Engineer: A surface that mixes hydrophobic side chains, acidic groups and exposed loop backbone poses a chemical problem: a binder must cover the greasy parts without leaving polar groups stranded. Our target, a lysozyme inhibitor from Defluviicoccus vanus, has such a site.

The target sequence is: MLPQGVCQMDATSFSPISPLGRWITAGVAGAVLMALLSVQPAPAATTELPKASAWNGKYPFDQKPGFYANAALKQATTALIGATRYKEVMLGWSVAAPIVTDGDALLAWGCKPHDCGDNHQSTLIDAGKVAICILQGGTATWYAEGLAKPVSSRITGDGSTACQFETVSQARQSLAAARR

The starting minibinder, 63 residues long, is: MAKLKEYTEKEFDKYLKDNPEFKKKFDFIFGKNKFKDKFSFDIEKKKLYFNGREIRYREEYLQ

Modelled complex:
């Protein structure tokens, strides 16, 4: 009837073995000696968000690594929208406009091929904080630090600019409205 | 100054027919029919616009 699934090892590679962490304490003395002969570890938090001066007028894919692949931006974006949506929307939607700036603030826009009017996003970096407006599934949603929950609006008409802004100021105004 | 050149439907159709690689790019980006009127094209500069903003696609992900 159905013989097949039994032979693969793909689903059972690792077990949730966990009684608990059995600690091997043998490493403690070695760490002290290494400190005398090793290079000081670099500060872990040296990665910064993308800079306006580096990206003004550029498409998000004009430089390597790409704009959304910047480690600080990836971390902030993933915290706001989750890893699945980061991969689908920020990395996967491959149509874009040039990044615009206002002082140190940046505004990036991108959309899903064939569906730009129904599926697009803007990413605002302003005062060191990330905010993202996503139009998807007939709903425009702002994600931002300081919002207890994302703020969504159902689109009932032409939403082709719902998360598309010409300027940083327009994006700021839209986000401010969502915060109220 | 940066006005898009207006073109007739015939002129655009001919450009697409004569430029199959561009037609492929255009078709890849072009959304649903209800948004067709949100796109415009400057034939001389070979630039696409969505709601008046210049757009490009990331070529390494185009299939």
């Amino acid at each position: 009837m159905l013989p097949q699934g039994v032979c693969q090892m793909d689903a059972t590679s690792f077990s949730p073995i966990s009684p608990l962490g059995r600690w091997i304490t043998a490493g403690v003395a070695g760490a002290v000696l290494m400190a005398l002969l090793s290079v000081q570890p670099a500060p872990a938090a040296t990665t910064e968000l993308p800079k306006a001066s580096a990206w003004n007028g550029k498409y998000p894919f004009d430089q390597k690594p790409g704009f959304y692949a910047n480690a600080a931006l990836k971390q902030a974006t993933t915290a706001l929208i989750g890893a699945t949506r980061y991969k689908e929307v920020m990395l996967g939607w491959s149509v874009a406009a040039p990044i615009v700036t206002d002082g140190d603030a940046l505004l990036a826009w991108g959309c899903k091929p064939h569906d730009c009017g129904d599926n697009h996003q803007s990413t605002l970096i302003d005062a060191g904080k990330v905010a993202i407006c996503i139009l998807q599934g007939g709903t425009a949603t702002w994600y931002a630090e300081g919002l207890a929950k994302p703020v969504s609006s159902r689109i009932t008409g032409d939403g082709s600019t719902a998360c598309q802004f010409e300027t940083v100021s327009q994006a700021r105004q839209s986000l401010a409205a969502a915060r109220r | 100054m940066a006005k898009l050149k207006e073109y007739t439907e015939k002129e655009f159709d001919k450009y697409l027919k004569d430029n199959p690689e561009f037609k492929k790019k255009f078709d890849f980006i072009f959304g649903k029919n209800k948004f067709k009127d949100k796109f415009s094209f400057d034939i001389e500069k070979k630039k696409l616009y969505f709601n008046g903003r210049e757009i490009r696609y990331r070529e390494e992900y185009l299939q």

Analyst: Every structure and change in binding we discuss is computed, and none is measured. Each trial is compared with the baseline, the best design so far.

Engineer: What happens with glutamine in place of Ile29, in the binder's second helix?

Analyst: The swap is predicted to be tolerated, with no gain, so the baseline stays. Isoleucine forms a backbone hydrogen bond with target His114, whereas glutamine only grazes that residue and its neighbours. The bond seems dispensable in this pose.

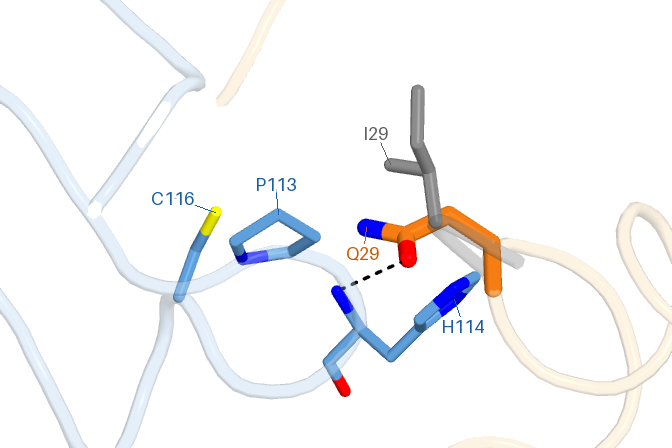
Glutamine in place of Ile29 near target Pro113, His114 and Cys116, with the old side chain gray, the new one orange and target residues blue. Throughout, dashed lines are the polar contacts of just the one model drawn; the text follows the consensus of the predictions, so the two can differ.

Engineer: And histidine in place of Glu54 with lysine in place of Glu60, both in the binder's terminal loop?

Analyst: The pair comes out behind in the prediction. Glu54 hydrogen-bonds to target Tyr59, while Glu60 has no stable partner. The variant cannot be placed reliably on the target, so its contacts are unknown, and neither swap can be blamed alone.

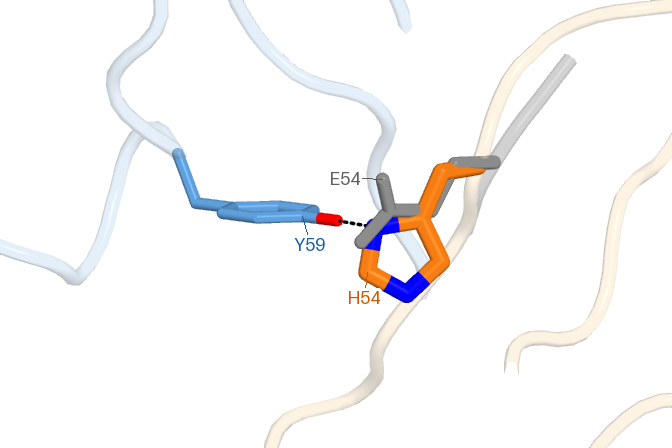
Histidine in place of Glu54, beside target Tyr59.

Engineer: Back in the second helix, what about asparagine in place of Phe28 and valine in place of Ile29?

Analyst: They come out level in the prediction. Asparagine gives up the ring's packing against target Pro113 and His114 but keeps the backbone hydrogen bond to His114. Valine adds contact with target Val95, and binder Tyr57 reaches Pro113, which may compensate.

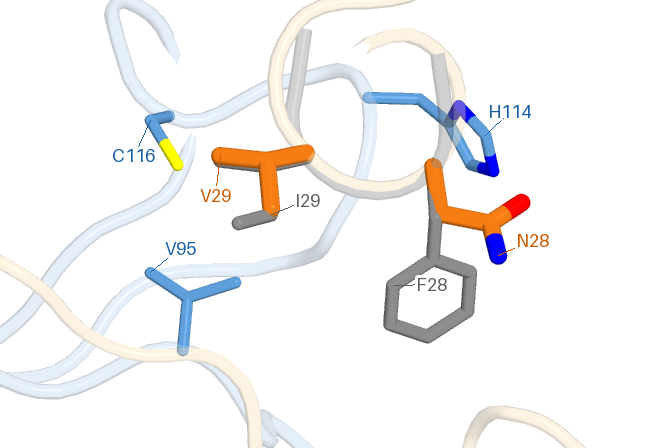
Asparagine in place of Phe28 and valine in place of Ile29, with target Val95, His114 and Cys116.

Engineer: How does tryptophan in place of the binder's Glu60 fare?

Analyst: It is about as likely to bind, by the model. Neither side chain engages the target steadily, so the large ring apparently finds nothing to cover, although some contacts elsewhere rearrange.

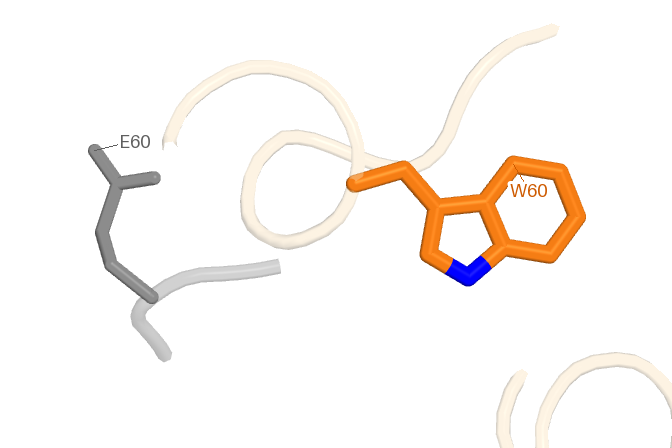
Tryptophan in place of Glu60, with no target residue close enough to draw.

Engineer: In the same loop, what of isoleucine in place of Glu54 and tyrosine in place of Arg56?

Analyst: That design is expected to be a weaker binder. Arg56 rests against target Tyr59 and Phe61, forms a salt bridge with Asp62 and pairs backbones with Ala96. Losing that fit, or Glu54's hydrogen bond, could be responsible, but the variant has no trustworthy pose to inspect.

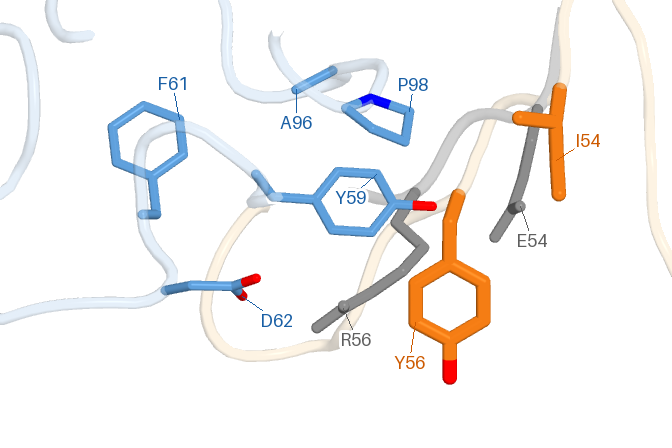
Isoleucine in place of Glu54 and tyrosine in place of Arg56, with target Tyr59, Phe61, Asp62 and Ala96.

Engineer: And asparagine in place of the binder's Ile29?

Analyst: The prediction is essentially unchanged. Asparagine keeps the backbone pairing with target His114 and adds further hydrogen bonding to it. Since glutamine and valine are also tolerated, side-chain identity seems to matter little here in this pose.

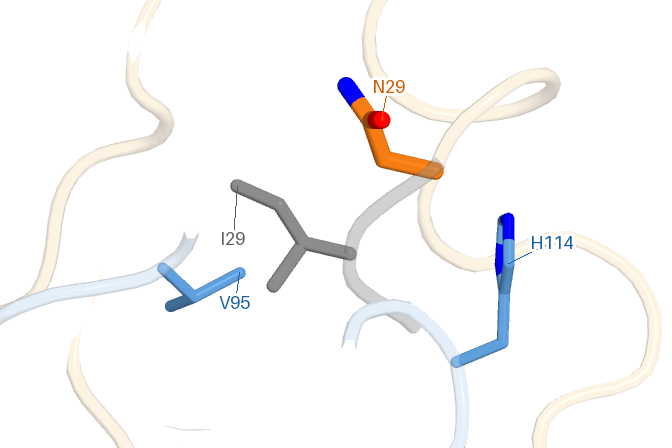
Asparagine in place of Ile29, near target Val95 and His114.

Engineer: Next door, what does tryptophan in place of Phe28 do?

Analyst: It is predicted to be tolerated, without benefit. The bigger ring still lies against target Pro113, and the backbone bond to His114 survives, but packing on His114 goes. Extra aromatic surface appears to buy nothing.

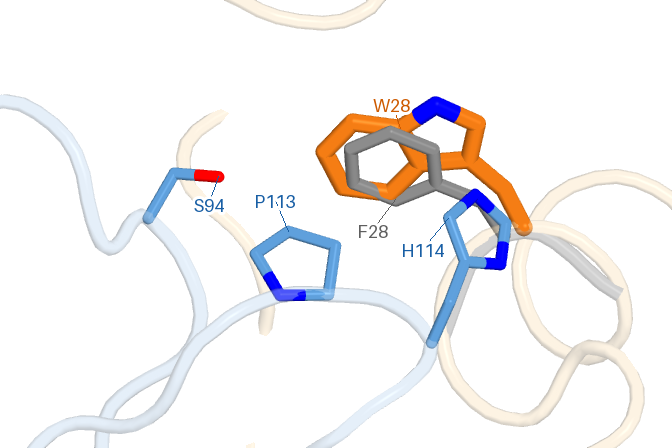
Tryptophan in place of Phe28, with target Ser94, Pro113 and His114.

Engineer: Take leucine in place of Arg56 and tyrosine in place of Arg58, in the binder's terminal loop.

Analyst: Together they are predicted to be damaging. Arg58 touches target Phe61 and Ser94 and hydrogen-bonds to the backbones of Leu91 and Ser94. Leucine cannot reproduce Arg56's salt bridge, a plausible cost, but the new pose is uncertain and the swaps are not separated here.

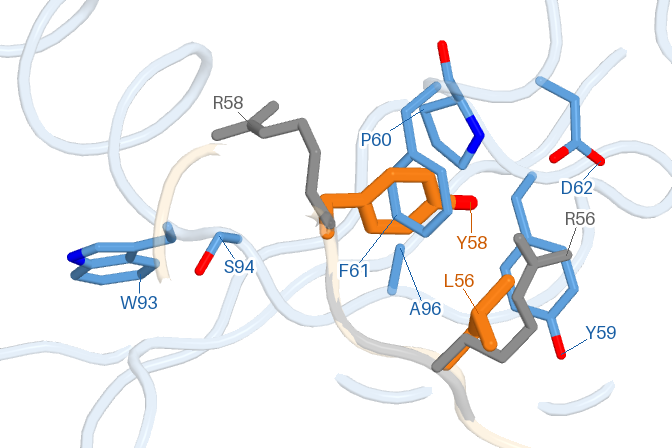
Leucine in place of Arg56 and tyrosine in place of Arg58, overlaid on the earlier pose near target Tyr59, Phe61, Asp62 and Ser94.

Engineer: What about asparagine in place of Arg58, alone?

Analyst: It comes out even with the baseline in the prediction. Asparagine loses the bond to target Leu91 and the packing on Ser94, yet retains the Phe61 contact and backbone pairing with Ser94. Arginine's charge and reach therefore look optional here.

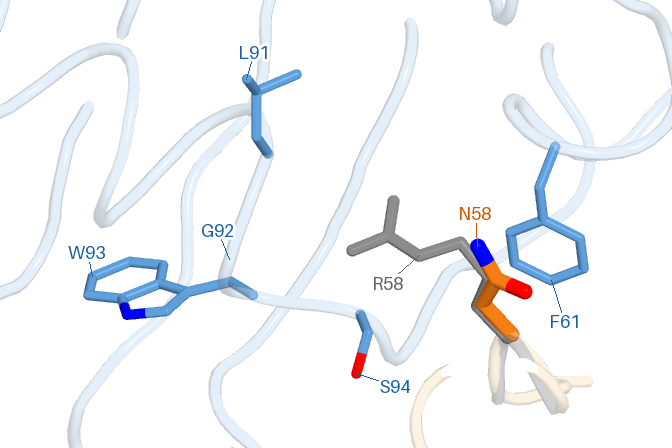
Asparagine in place of Arg58, with target Phe61, Leu91 and Ser94.

Engineer: And glutamate in place of Arg53, earlier in that binder loop?

Analyst: The variant is less likely to bind, by the model. Arg53 only brushes target Gln164, Phe165 and Glu166, and the variant has no dependable pose, so contacts explain little. A negative charge near Glu166 may be repelled.

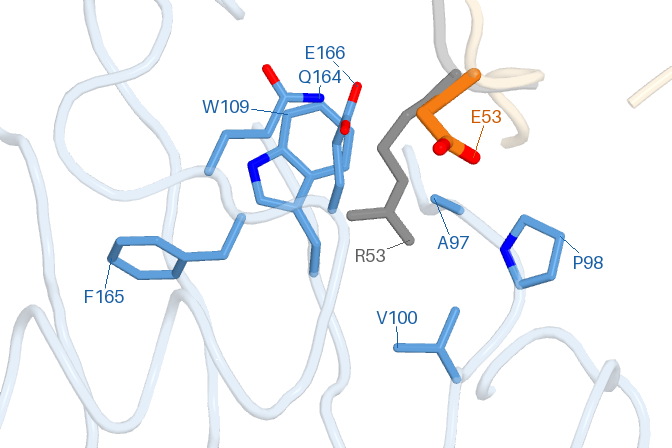
Glutamate in place of Arg53, overlaid on the earlier pose near target Gln164, Phe165 and Glu166.

Engineer: What comes of proline in place of Phe35, in the loop after the binder's second helix?

Analyst: It comes out far ahead in the prediction and becomes the baseline. Phenylalanine lies against target Gly117, Asp118 and Ser160, whereas proline makes no lasting contact. The pose shifts: binder Phe28 meets target Val95, and binder Ile29 gains packing and a backbone hydrogen bond with target Cys116. Salt bridges to target Asp118 and Asp158 are lost, as is binder Phe50's contact with Cys116. Proline restricts the backbone, so it may act indirectly, reshaping the loop and seating the helix more snugly.

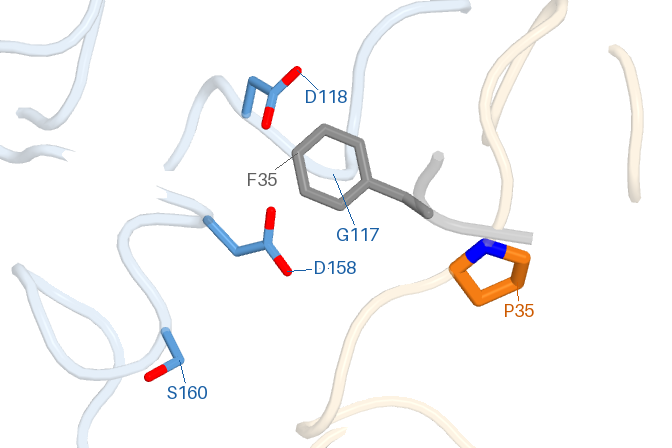
Proline in place of Phe35, with target Gly117, Asp118, Asp158 and Ser160.

Engineer: On that baseline, what about glycine in place of Asn51 and phenylalanine in place of Tyr61, both binder loop residues?

Analyst: The pair is predicted to be advantageous, and both are carried forward. Asn51 now rests on target Glu166, which glycine scarcely reaches. The binder's ring at position 61 moves from target Ser94 to the target's own Phe61, and binder Arg58 regains backbone pairing with Ser94. Aromatic packing or glycine's freedom to turn could help, but neither swap is tested alone.

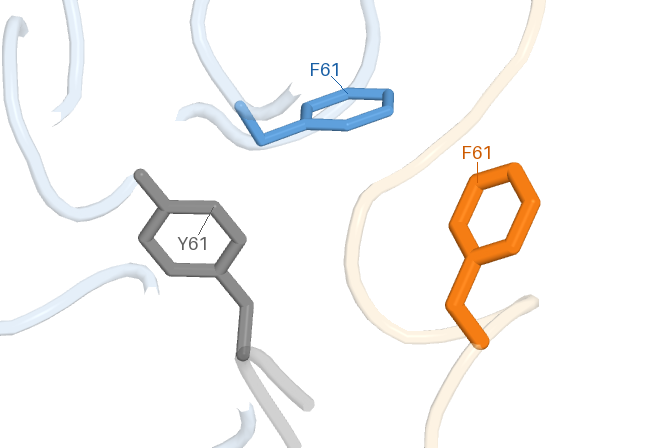
Phenylalanine in place of binder Tyr61, beside target Phe61.

Engineer: And serine in place of Asp37 with lysine in place of Arg56, in separate binder loops?

Analyst: This is expected to be a much weaker binder. The local contacts don't explain it: lysine keeps arginine's interactions with target Tyr59 and Ala96, and position 37 goes from no stable contact to skimming target Thr161. Elsewhere, contacts with target Val95, Gly117 and Ser94 are lost, suggesting a wider loosening that either swap could cause.

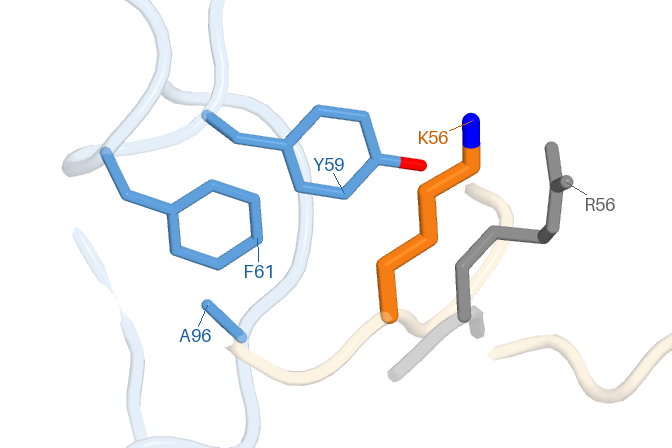
Lysine in place of Arg56, with target Tyr59, Phe61 and Ala96.

Engineer: How about valine in place of Phe50, on the binder's second strand?

Analyst: That design is more likely to bind, by the model, and becomes the baseline. Valine keeps the packing against target Trp109 and Gln164 while giving up Phe165, and binder Lys36 and Asp37 gain contacts with target Asp158. A compact side chain that suits strands may let that loop settle closer.

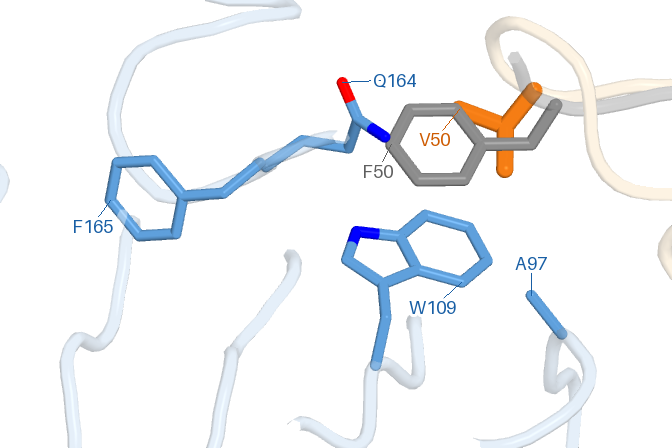
Valine in place of Phe50, with target Ala97, Trp109, Gln164 and Phe165.

Engineer: What does glutamine in place of Ile55 do in the binder's terminal loop?

Analyst: It is predicted to be severely damaging. Isoleucine covers a hydrophobic patch of target Val95, Ala96, Ala97 and Trp109, and with glutamine no convincing pose emerges. Burying a polar amide there would probably cost hydrogen bonds to water without replacing them.

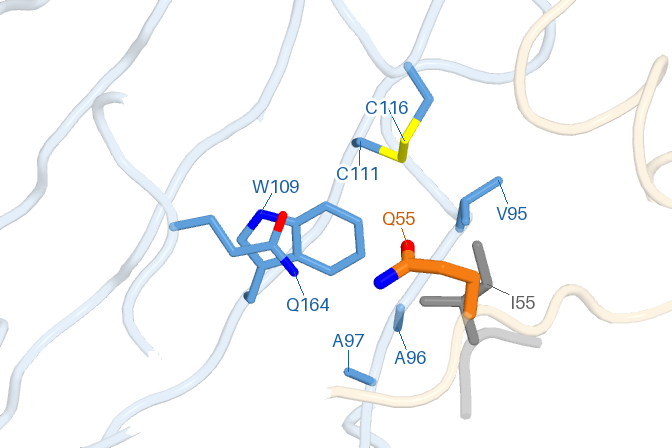
Glutamine in place of Ile55, with target Val95, Ala96, Ala97 and Trp109.

Engineer: And valine in place of Phe28, in the binder's second helix?

Analyst: It comes out behind in the prediction. Valine keeps backbone pairing with target His114 but loses the ring's packing on Val95, Pro113 and His114. Asparagine is tolerated here in an earlier trial, alongside another swap and before the pose shifts, so the ring may matter mainly in the newer pose.

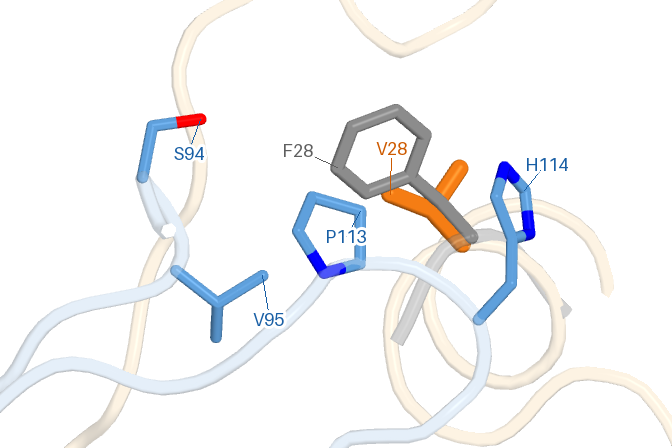
Valine in place of Phe28, with target Ser94, Val95, Pro113 and His114.

Engineer: On the binder's first strand, what of asparagine in place of Phe39?

Analyst: A weaker binder is expected. Phenylalanine sits against target Trp109, Cys116 and Gly117, while asparagine holds no steady contact, and nearby binder loop residues lose interactions too. The small amide is probably too short and polar for this surface.

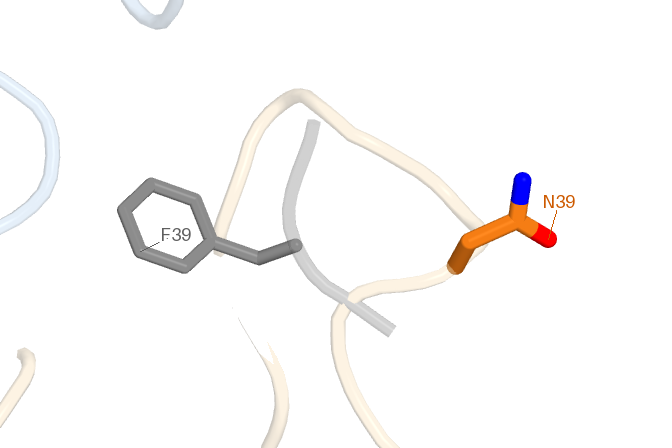
Asparagine in place of Phe39, with no target residue near enough to show.

Engineer: And alanine in place of the binder's loop residue Asp37?

Analyst: The swap is predicted to be damaging. Despite their like charges, Asp37 nestles against target Asp158 and makes a backbone hydrogen bond to it. Alanine only grazes that region, and binder Lys38 loses its salt bridge with target Glu166. Aspartate may help position the loop, outweighing the repulsion.

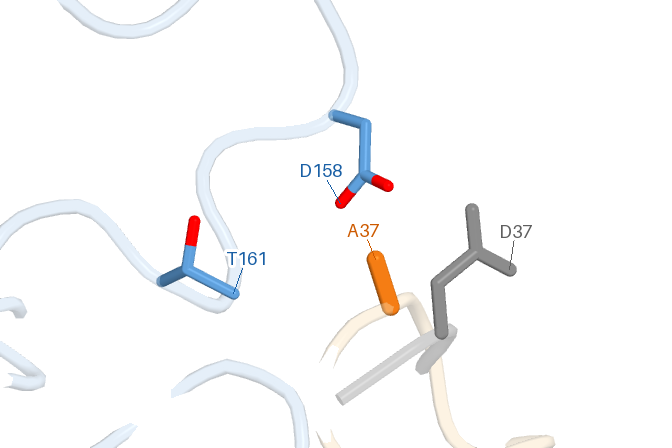
Alanine in place of Asp37, with target Asp158 and Thr161.

Engineer: Which design stands best overall?

Analyst: The one carrying proline in place of Phe35, valine in place of Phe50, glycine in place of Asn51 and phenylalanine in place of Tyr61. It comes out far ahead of the start in the prediction, with a confidently modelled interface.

Its sequence is: MAKLKEYTEKEFDKYLKDNPEFKKKFDFIFGKNKPKDKFSFDIEKKKLYVGGREIRYREEFLQ

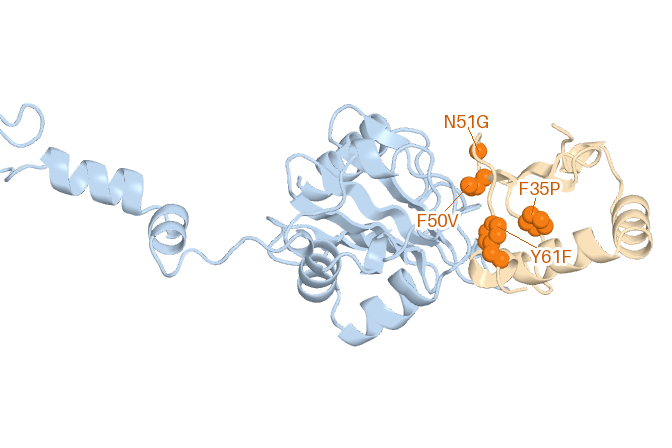
The final complex, with the target pale blue, the binder pale orange and side chains that differ from the start as orange spheres.

Engineer: What does this target want from a binder?

Analyst: The predictions favor hydrophobic cover over target Val95, Trp109 and Cys116. In the binder, that means branched Ile55, aromatic Phe39, compact Val50 and, in the final pose, the ring of Phe28. Backbone hydrogen bonds flank this core, joining binder positions 28 and 29 to the target's His114 to Cys116 stretch, and binder positions 56 and 58 to target Ala96 and Ser94.

They also favor binder Pro35 and Asp37, probably for loop shape, and Gly51 with Phe61 as a pair. Position 58 accepts asparagine and position 60 tryptophan, at least in the starting pose. Keeping binder Glu54 and Arg56 looks prudent, though the evidence comes only from paired swaps. The predictions disfavor polar amides at binder positions 39 and 55, a small side chain at 28 in the final pose, and a negative charge at 53.